Interviewer: A tryptophan stands out at this site, on a strand beside a leucine-rich helix. The target is a bacterial WYL domain-containing protein: MLVPAEIFKAVLEGLLNQKSISITYHSPENEEESHREIDPYHLFNYRGTWHLIAYCHMRKGIRDFSLGRITEVKTLNEDFKKLKDFDKRDYFNSSFGIYKGQHLKNVTLRFSPVKPRWIKGQVWHKDQKAKTLRDGSLEISFPVSDFTEIKMEVLRHGDAVEVIKPKALRDLIREEAENILITY

The starting design is a 69-residue minibinder: EEEESFDEQLEKIAEFLEKVLKALFSSHGPIKAVDIHADDDVLIVTLQWKDGDSVFTPTFPFPIPKFRR

Predicted starting complex, target first:
């Protein structure tokens, strides 16, 4: 999903100058528009999706904002300092999310043996487990906190990857594929 | 005249990121992630780069000139 150049530039300027910014954000859970004051810590692109990792003053914690859901950015004239206990390594090692809490879900992917071999060496998660099946297929399992990023990554691979578990993710992939097929 | 303005430095960063983004959006390309943050007066760009079985995380620092108000 493309991000308007104006939005990206404004967020980047806030990050570079370490100034708080005000954003208009459309939440994916309830599709409500909200205005948030945030302290931008990281612009993060994982497999084509832009994320802004920031301290949110409304929620009083670190939050992950999808840049594609930001419609307006305004730089505030307030300097900020990053929280001392923010550890970016823990954040990025938690696979696609800020928190991994009690809601981690195991995902199992199966890779076809006839697809590009570079997939075999790909690291999806630091705690992933891999198993080669008798037919040469590769299965990789790892935890995620939600399906947003893993769904997009699975779709990026087309028919080379099948979601084995959980069913909820399989259903999300099937729904997207059906919608894509209808477009053509 | 030889001082690099904030806008000129931003242009250099944008040109670098454009090349990275083109590689990132390439299906099956080696770059899997990009992280961008500021540390004091340095912008730090980190890539997640896959080459076969190896994963590298090269880091690219960009100095940020002080802005005058």
């Amino acid at each position: 999903m493309l991000v308007p150049a104006e939005i990206f530039k404004a967020v980047l300027e806030g990050l570079l100058n370490q100034k708080s910014i005000s954003i208009t954000y459309h939440s994916p859970e309830n599709e409500e528009e909200s205005h948030r004051e945030i302290d931008p810590y990281h612009l993060f692109n994982y497999r084509g999706t832009w994320h802004l990792i920031a301290y949110c003053h409304m929620r009083k914690g670190i939050r992950d904002f999808s840049l594609g859901r930001i419609t307006e950015v305004k730089t505030l004239n307030e300097d900020f300092k990053k929280l001392k206990d923010f550890d970016k390594r823990d954040y990025f090692n938690s696979s696609f999310g800020i928190y991994k809490g009690q809601h981690l879900k195991n995902v199992t992917l199966r890779f076809s043996p006839v697809k590009p071999r570079w997939i075999k060496g790909q690291v999806w998660h630091k705690d992933q487990k891999a198993k080669t099946l008798r037919d040469g297929s590769l299965e990789i399992s790892f935890p995620v906190s939600d399906f947003t990023e893993i769904k997009m990554e699975v779709l990026r691979h087309g028919d080379a990857v099948e979601v084995i578990k959980p069913k909820a993710l399989r259903d999300l992939i099937r729904e997207e594929a059906e919608n894509i097929l209808i477009t053509y | 005249e030889e001082e690099e303005s904030f806008d000129e430095q931003l242009e250099k960063i944008a040109e670098f990121l454009e090349k990275v983004l083109k590689a990132l959006f390439s299906s099956h390309g080696p770059i899997k992630a990009v992280d961008i943050h500021a540390d004091d007066d340095v912008l730090i760009v980190t890539l997640q780069w896959k080459d076969g079985d190896s994963v590298f995380t090269p880091t690219f620092p960009f100095p940020i000139p002080k802005f005058r108000r």

What can we know about the pair?

Designer: Every structure and change in binding here is computed, not measured. The starting design, our first baseline, has no reliably predicted pose. Mutations are always in the binder.

Interviewer: Take isoleucine in place of Leu21, serine in place of both His28 and Asp53, and asparagine in place of Asp35. Is the predicted effect on affinity positive, negative or null?

Designer: Negative. Neither version settles convincingly on the target, so contacts cannot explain the drop.

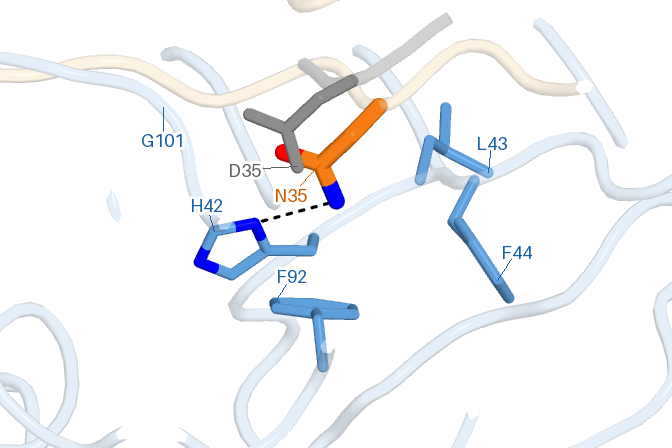
Asparagine in place of Asp35 near the target's His42 and Phe44, with old side chains gray, new ones orange and target residues blue. Here and below, any dashes link polar atoms that lie close in one sampled model; the text follows the consensus of the predictions, so the two can differ.

Interviewer: Is a design with alanine in place of Leu24, asparagine in place of Ala33, glutamate in place of Asp40 and aspartate in place of Gly52 predicted to bind more strongly?

Designer: No, more weakly. These helix, strand and loop changes leave the pose uncertain and the cause unclear.

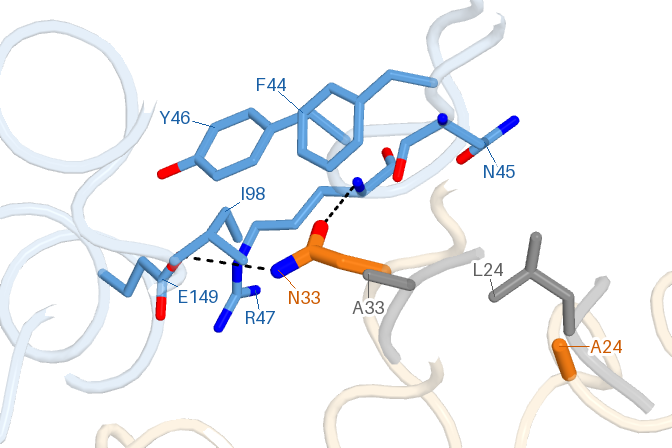
Asparagine at 33 and alanine at 24, with the target's Phe44, Tyr46 and Arg47.

Interviewer: Do glutamate in place of His28, tyrosine in place of His37 and glycine in place of Asp53 make a weaker binder?

Designer: Yes, weaker in the prediction. Again there is no dependable pose to interpret, and the starting design remains the baseline.

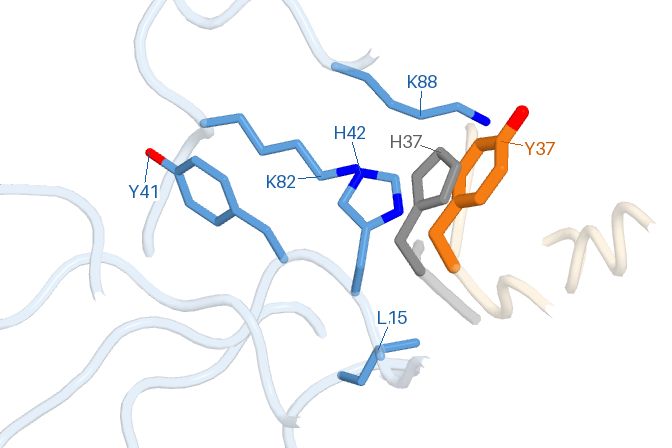
Tyrosine in place of His37, with the target's Tyr41 and His42.

Interviewer: True or false: histidine in place of Ile31 with phenylalanine in place of Leu43 would boost affinity.

Designer: True, predicted affinity rises sharply, and a credible pose emerges. Phe43, on the binder's second strand, rests against the target's Leu16, while His31, in a loop, grazes the target's Phe96. The larger ring may cover that leucine better, though either mutation could be responsible. This becomes the baseline.

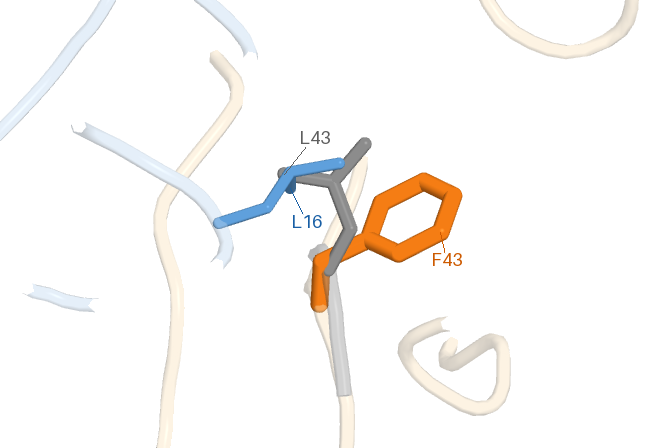
Phenylalanine in place of Leu43, with the target's Leu16.

Interviewer: I need something at least as good as that. Does a design with isoleucine in place of both Leu17 and Val55, leucine in place of Asp35 and tyrosine in place of His37 clear the bar?

Designer: Yes, it is predicted to surpass it. On the first strand, Asp35 hydrogen-bonds to the target's His42 and lies against its Phe44 and Phe92. Leucine gives up the bond, keeps the packing and adds the target's Tyr91, which Tyr37 also reaches. An aromatic patch plausibly prefers these partners to a charge.

In the helix, Ile17 extends beyond the target's Phe8 to its Leu12 and Trp50, while Ile55 makes no lasting contact. Despite lost contacts with the target's Gln18 and Leu43, all four mutations carry forward.

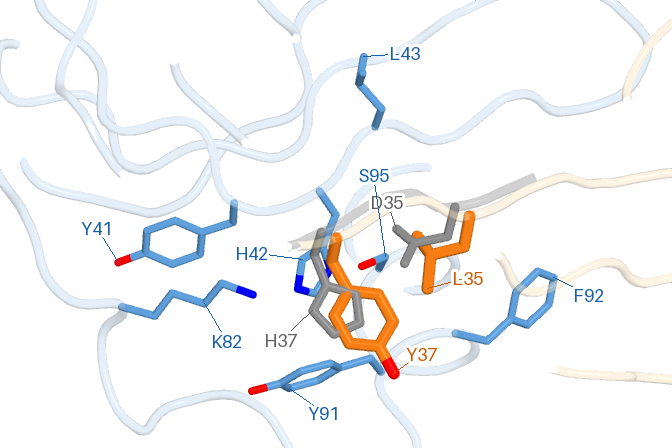
Leucine at 35 and tyrosine at 37, with the target's His42, Tyr91 and Phe92.

Interviewer: Characterise the outcome of asparagine in place of Phe6 and leucine in place of both Val34 and Ile36.

Designer: Improved binding, as modelled. Positions 34 and 36 keep their backbone hydrogen bonds to the target's Asn45 and Leu43. Leu34 now touches the target's Trp50, while Leu36 trades that ring for the target's Leu12, Leu15 and Leu43. The pair probably fills this hydrophobic surface better. Asn6 drops phenylalanine's contact with the target's Glu13, and Ile17 loses the target's Phe8 and Leu12, but this is the new baseline.

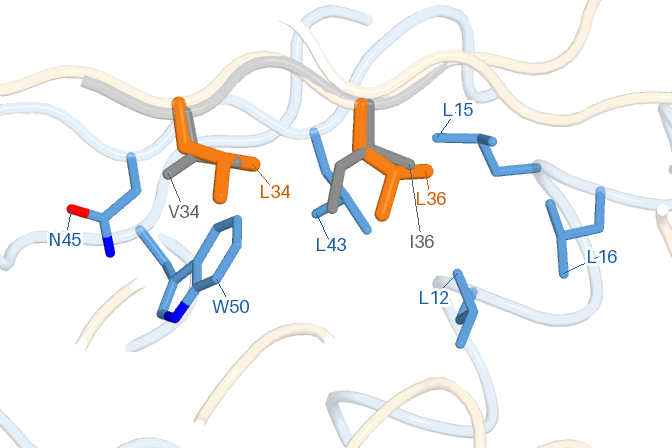
Leucines at 34 and 36, with the target's Leu12, Leu15, Leu43 and Trp50.

Interviewer: With phenylalanine in place of Leu10, aspartate in place of Pro58 and glutamate in place of Pro61, is the effect positive, negative or null?

Designer: Strongly negative in the prediction, with no trustworthy pose. In the baseline, the helix's Leu10 fits against the target's Leu12 and Glu13, where a ring might be too bulky. Neither proline steadily touches the target, but they may support the fold.

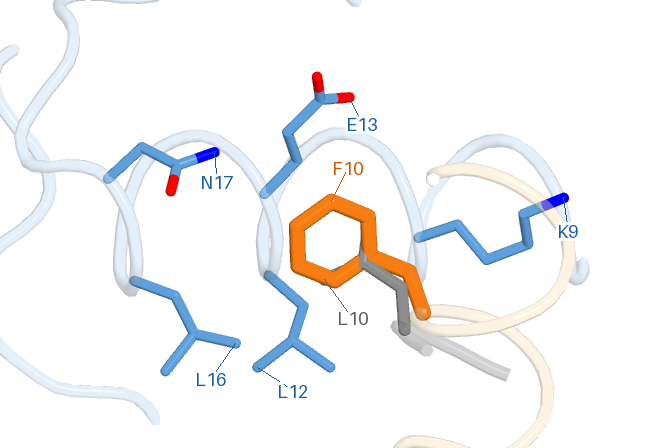
Phenylalanine in place of Leu10, with the target's Leu12 and Glu13.

Interviewer: Is binding predicted to be stronger with just phenylalanine in place of Leu10 and glutamate in place of Pro61?

Designer: No, far weaker than the baseline, even with Pro58 retained. The binder shifts: Phe10 meets the target's Glu13 and Leu16 but leaves its Leu12, and Asp7 loses its salt bridge to the target's Lys9. The ring may displace the helix, though Glu61, making no steady contact, could also contribute.

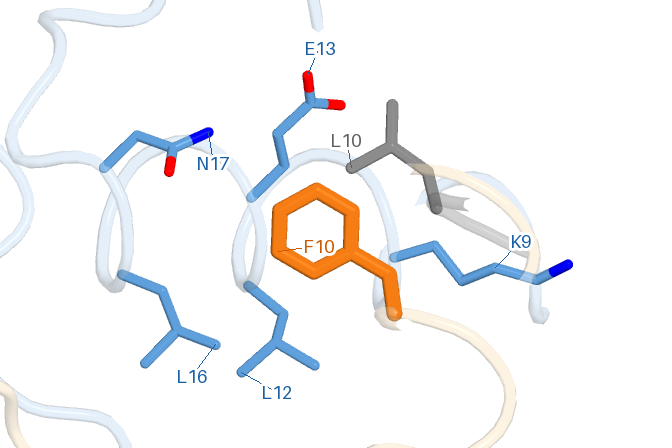
Phenylalanine in place of Leu10, with the target's Leu12, Glu13 and Leu16.

Interviewer: Do asparagine in place of Lys32, methionine in place of Ala38 and glutamate in place of Pro61 weaken binding?

Designer: Yes, the modelled loss is large, and the pose moves. Position 32 loses its backbone bond to the target's Arg47, and Met38 leaves the target's Leu16, where alanine fits. His31 also parts from the target's Tyr46, and Phe25 from its Arg47. Both ends of the first strand seem loosened, although Glu61 is again a suspect.

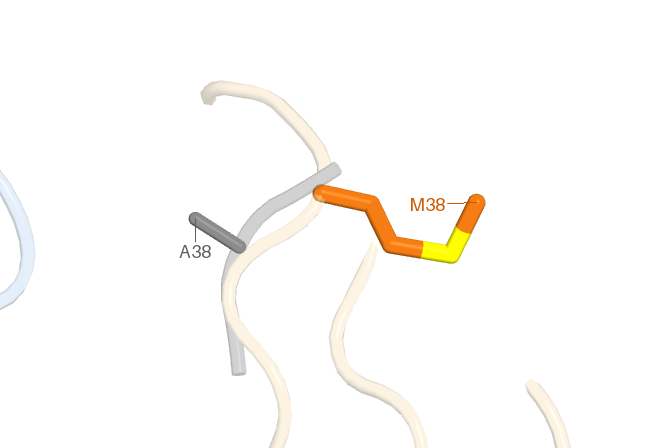
Methionine in place of Ala38, with no target residue close enough to draw.

Interviewer: True or false: glutamate in place of Asp7, glutamine in place of Leu35, phenylalanine in place of Leu36 and arginine in place of Gln48 would raise affinity.

Designer: False; predicted affinity falls steeply and the pose becomes unreliable. Polar glutamine probably suits the aromatic patch less than Leu35, and phenylalanine may crowd the leucines around position 36. Asp7's salt bridge and Gln48's contact with the target's Phe92 are also at stake.

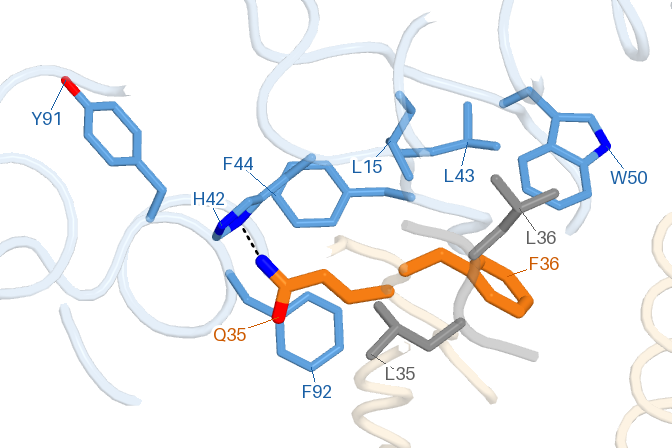
Glutamine at 35 and phenylalanine at 36, with the target's Leu15, Phe44 and Phe92.

Interviewer: Does a design with aspartate in place of Glu11, threonine in place of Ile13, arginine in place of Lys32 and leucine in place of Ala33 at least match the baseline?

Designer: No, it is predicted to fall far short, without a clear pose. Glu11 pairs with the target's Lys9, which shorter aspartate may struggle to reach. Threonine offers less hydrophobic surface to the target's Leu12, and leucine may not fit where Ala33 meets its Phe92. No single mutation can be blamed.

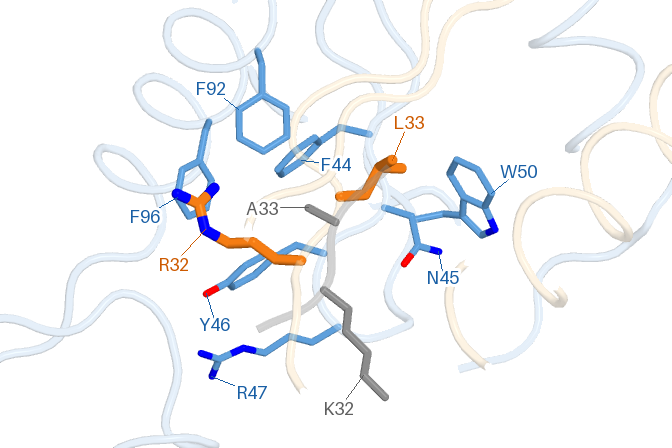
Leucine at 33 and arginine at 32, with the target's Arg47 and Phe92.

Interviewer: How would you characterise valine in place of Ile13, tyrosine in place of Phe56 and lysine in place of Phe67?

Designer: Severely impaired binding, by the prediction. Val13 still touches the target's Leu12, and position 56 has no steady contact either way. Lys67, however, abandons the target's Leu16 and Asn17, which the loop's phenylalanine covers. Asp7 also loses the target's Lys9 and sits near its like-charged Glu13. Lost packing and repulsion may both count.

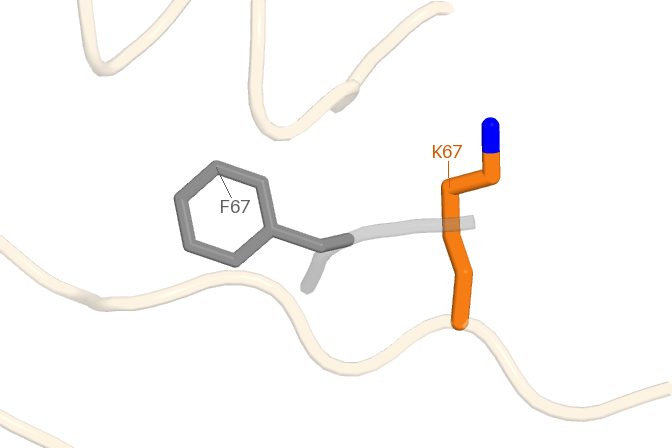
Lysine in place of Phe67, with no target residue near enough to show.

Interviewer: What about methionine in place of Leu36, glutamine in place of Ala38, aspartate in place of Thr46 and leucine in place of Gln48: positive, negative or null?

Designer: The computed effect is heavily negative, and no firm pose remains. Leu36 and Ala38 face the target's helical leucines, where flexible methionine and polar glutamine may fit poorly. Thr46 only brushes the target's Phe92, and aspartate could put an unwelcome charge beside that ring.

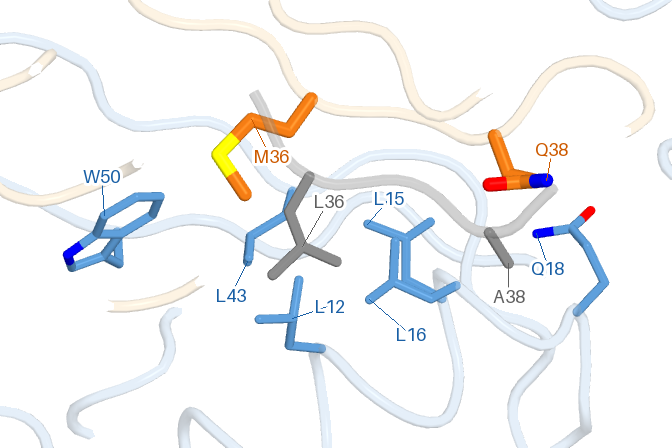
Methionine at 36 and glutamine at 38, with the target's Leu12, Leu15 and Leu16.

Interviewer: Is stronger binding expected from alanine in place of Glu11, isoleucine in place of Leu35, valine in place of Phe43 and tyrosine in place of Phe67?

Designer: No, much weaker binding, with the placement in doubt. Alanine cannot form a salt bridge with the target's Lys9, and valine offers its Leu16 less surface than Phe43. Those seem likelier causes than the subtler swaps, but none is isolated.

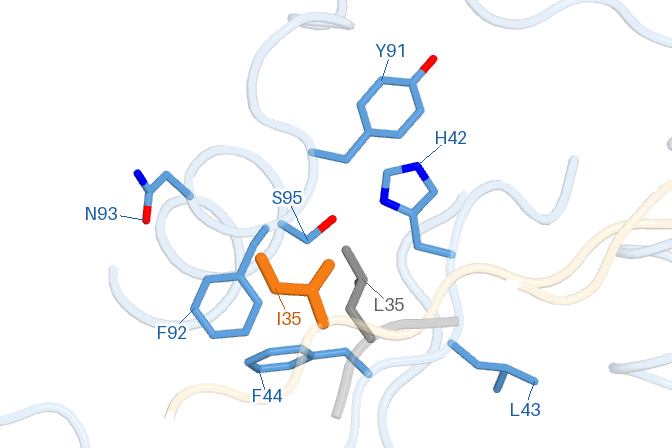
Isoleucine in place of Leu35, with the target's His42, Phe44, Tyr91 and Phe92.

Interviewer: Do glutamine in place of Pro30 and isoleucine in place of His31 make a weaker binder?

Designer: Yes, far weaker as modelled, and the pose is no longer dependable. His31 lies against the target's Tyr46 and hydrogen-bonds to it, which isoleucine's side chain cannot do. Pro30 only skims the target's Arg47 but may shape the loop.

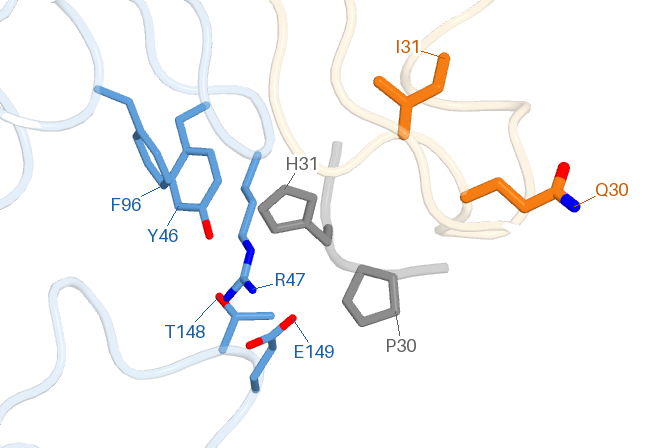
Isoleucine at 31 and glutamine at 30, with the target's Tyr46 and Arg47.

Interviewer: Which design comes out best overall?

Designer: The baseline that introduces Asn6, Leu34 and Leu36, keeping Ile17, His31, Leu35, Tyr37, Phe43 and Ile55. It has a confidently modelled interface and is predicted to bind far better than the start: EEEESNDEQLEKIAEFIEKVLKALFSSHGPHKALLLYADDDVFIVTLQWKDGDSIFTPTFPFPIPKFRR

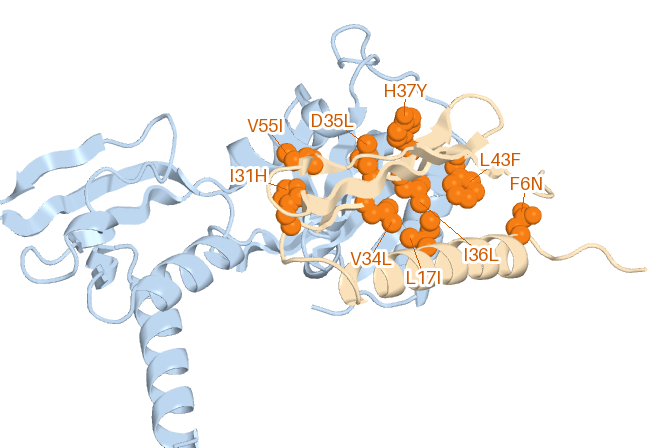
The final complex, with the target pale blue, the binder pale orange and side chains that differ from the start as orange spheres.

Interviewer: So what does this target want from a binder?

Designer: The predictions favor a strand whose backbone at 32, 34 and 36 pairs with the target's Arg47, Asn45 and Leu43. Leu35 and Tyr37 cover the aromatic patch around the target's Tyr91, Leu36 meets its leucines, and Ile17, Leu21 and Leu34 pack around its Trp50. Phenylalanines at 43 and 67 cover the target's Leu16, His31 bonds to its Tyr46, and acidic Asp7 and Glu11 engage its Lys9.

They disfavor designs with extra bulk at 10, 33, 36 or 38, polar side chains at 35 or 67, or the loss of His31 or Pro61. Because the mutations come in groups, each of those warnings remains an inference.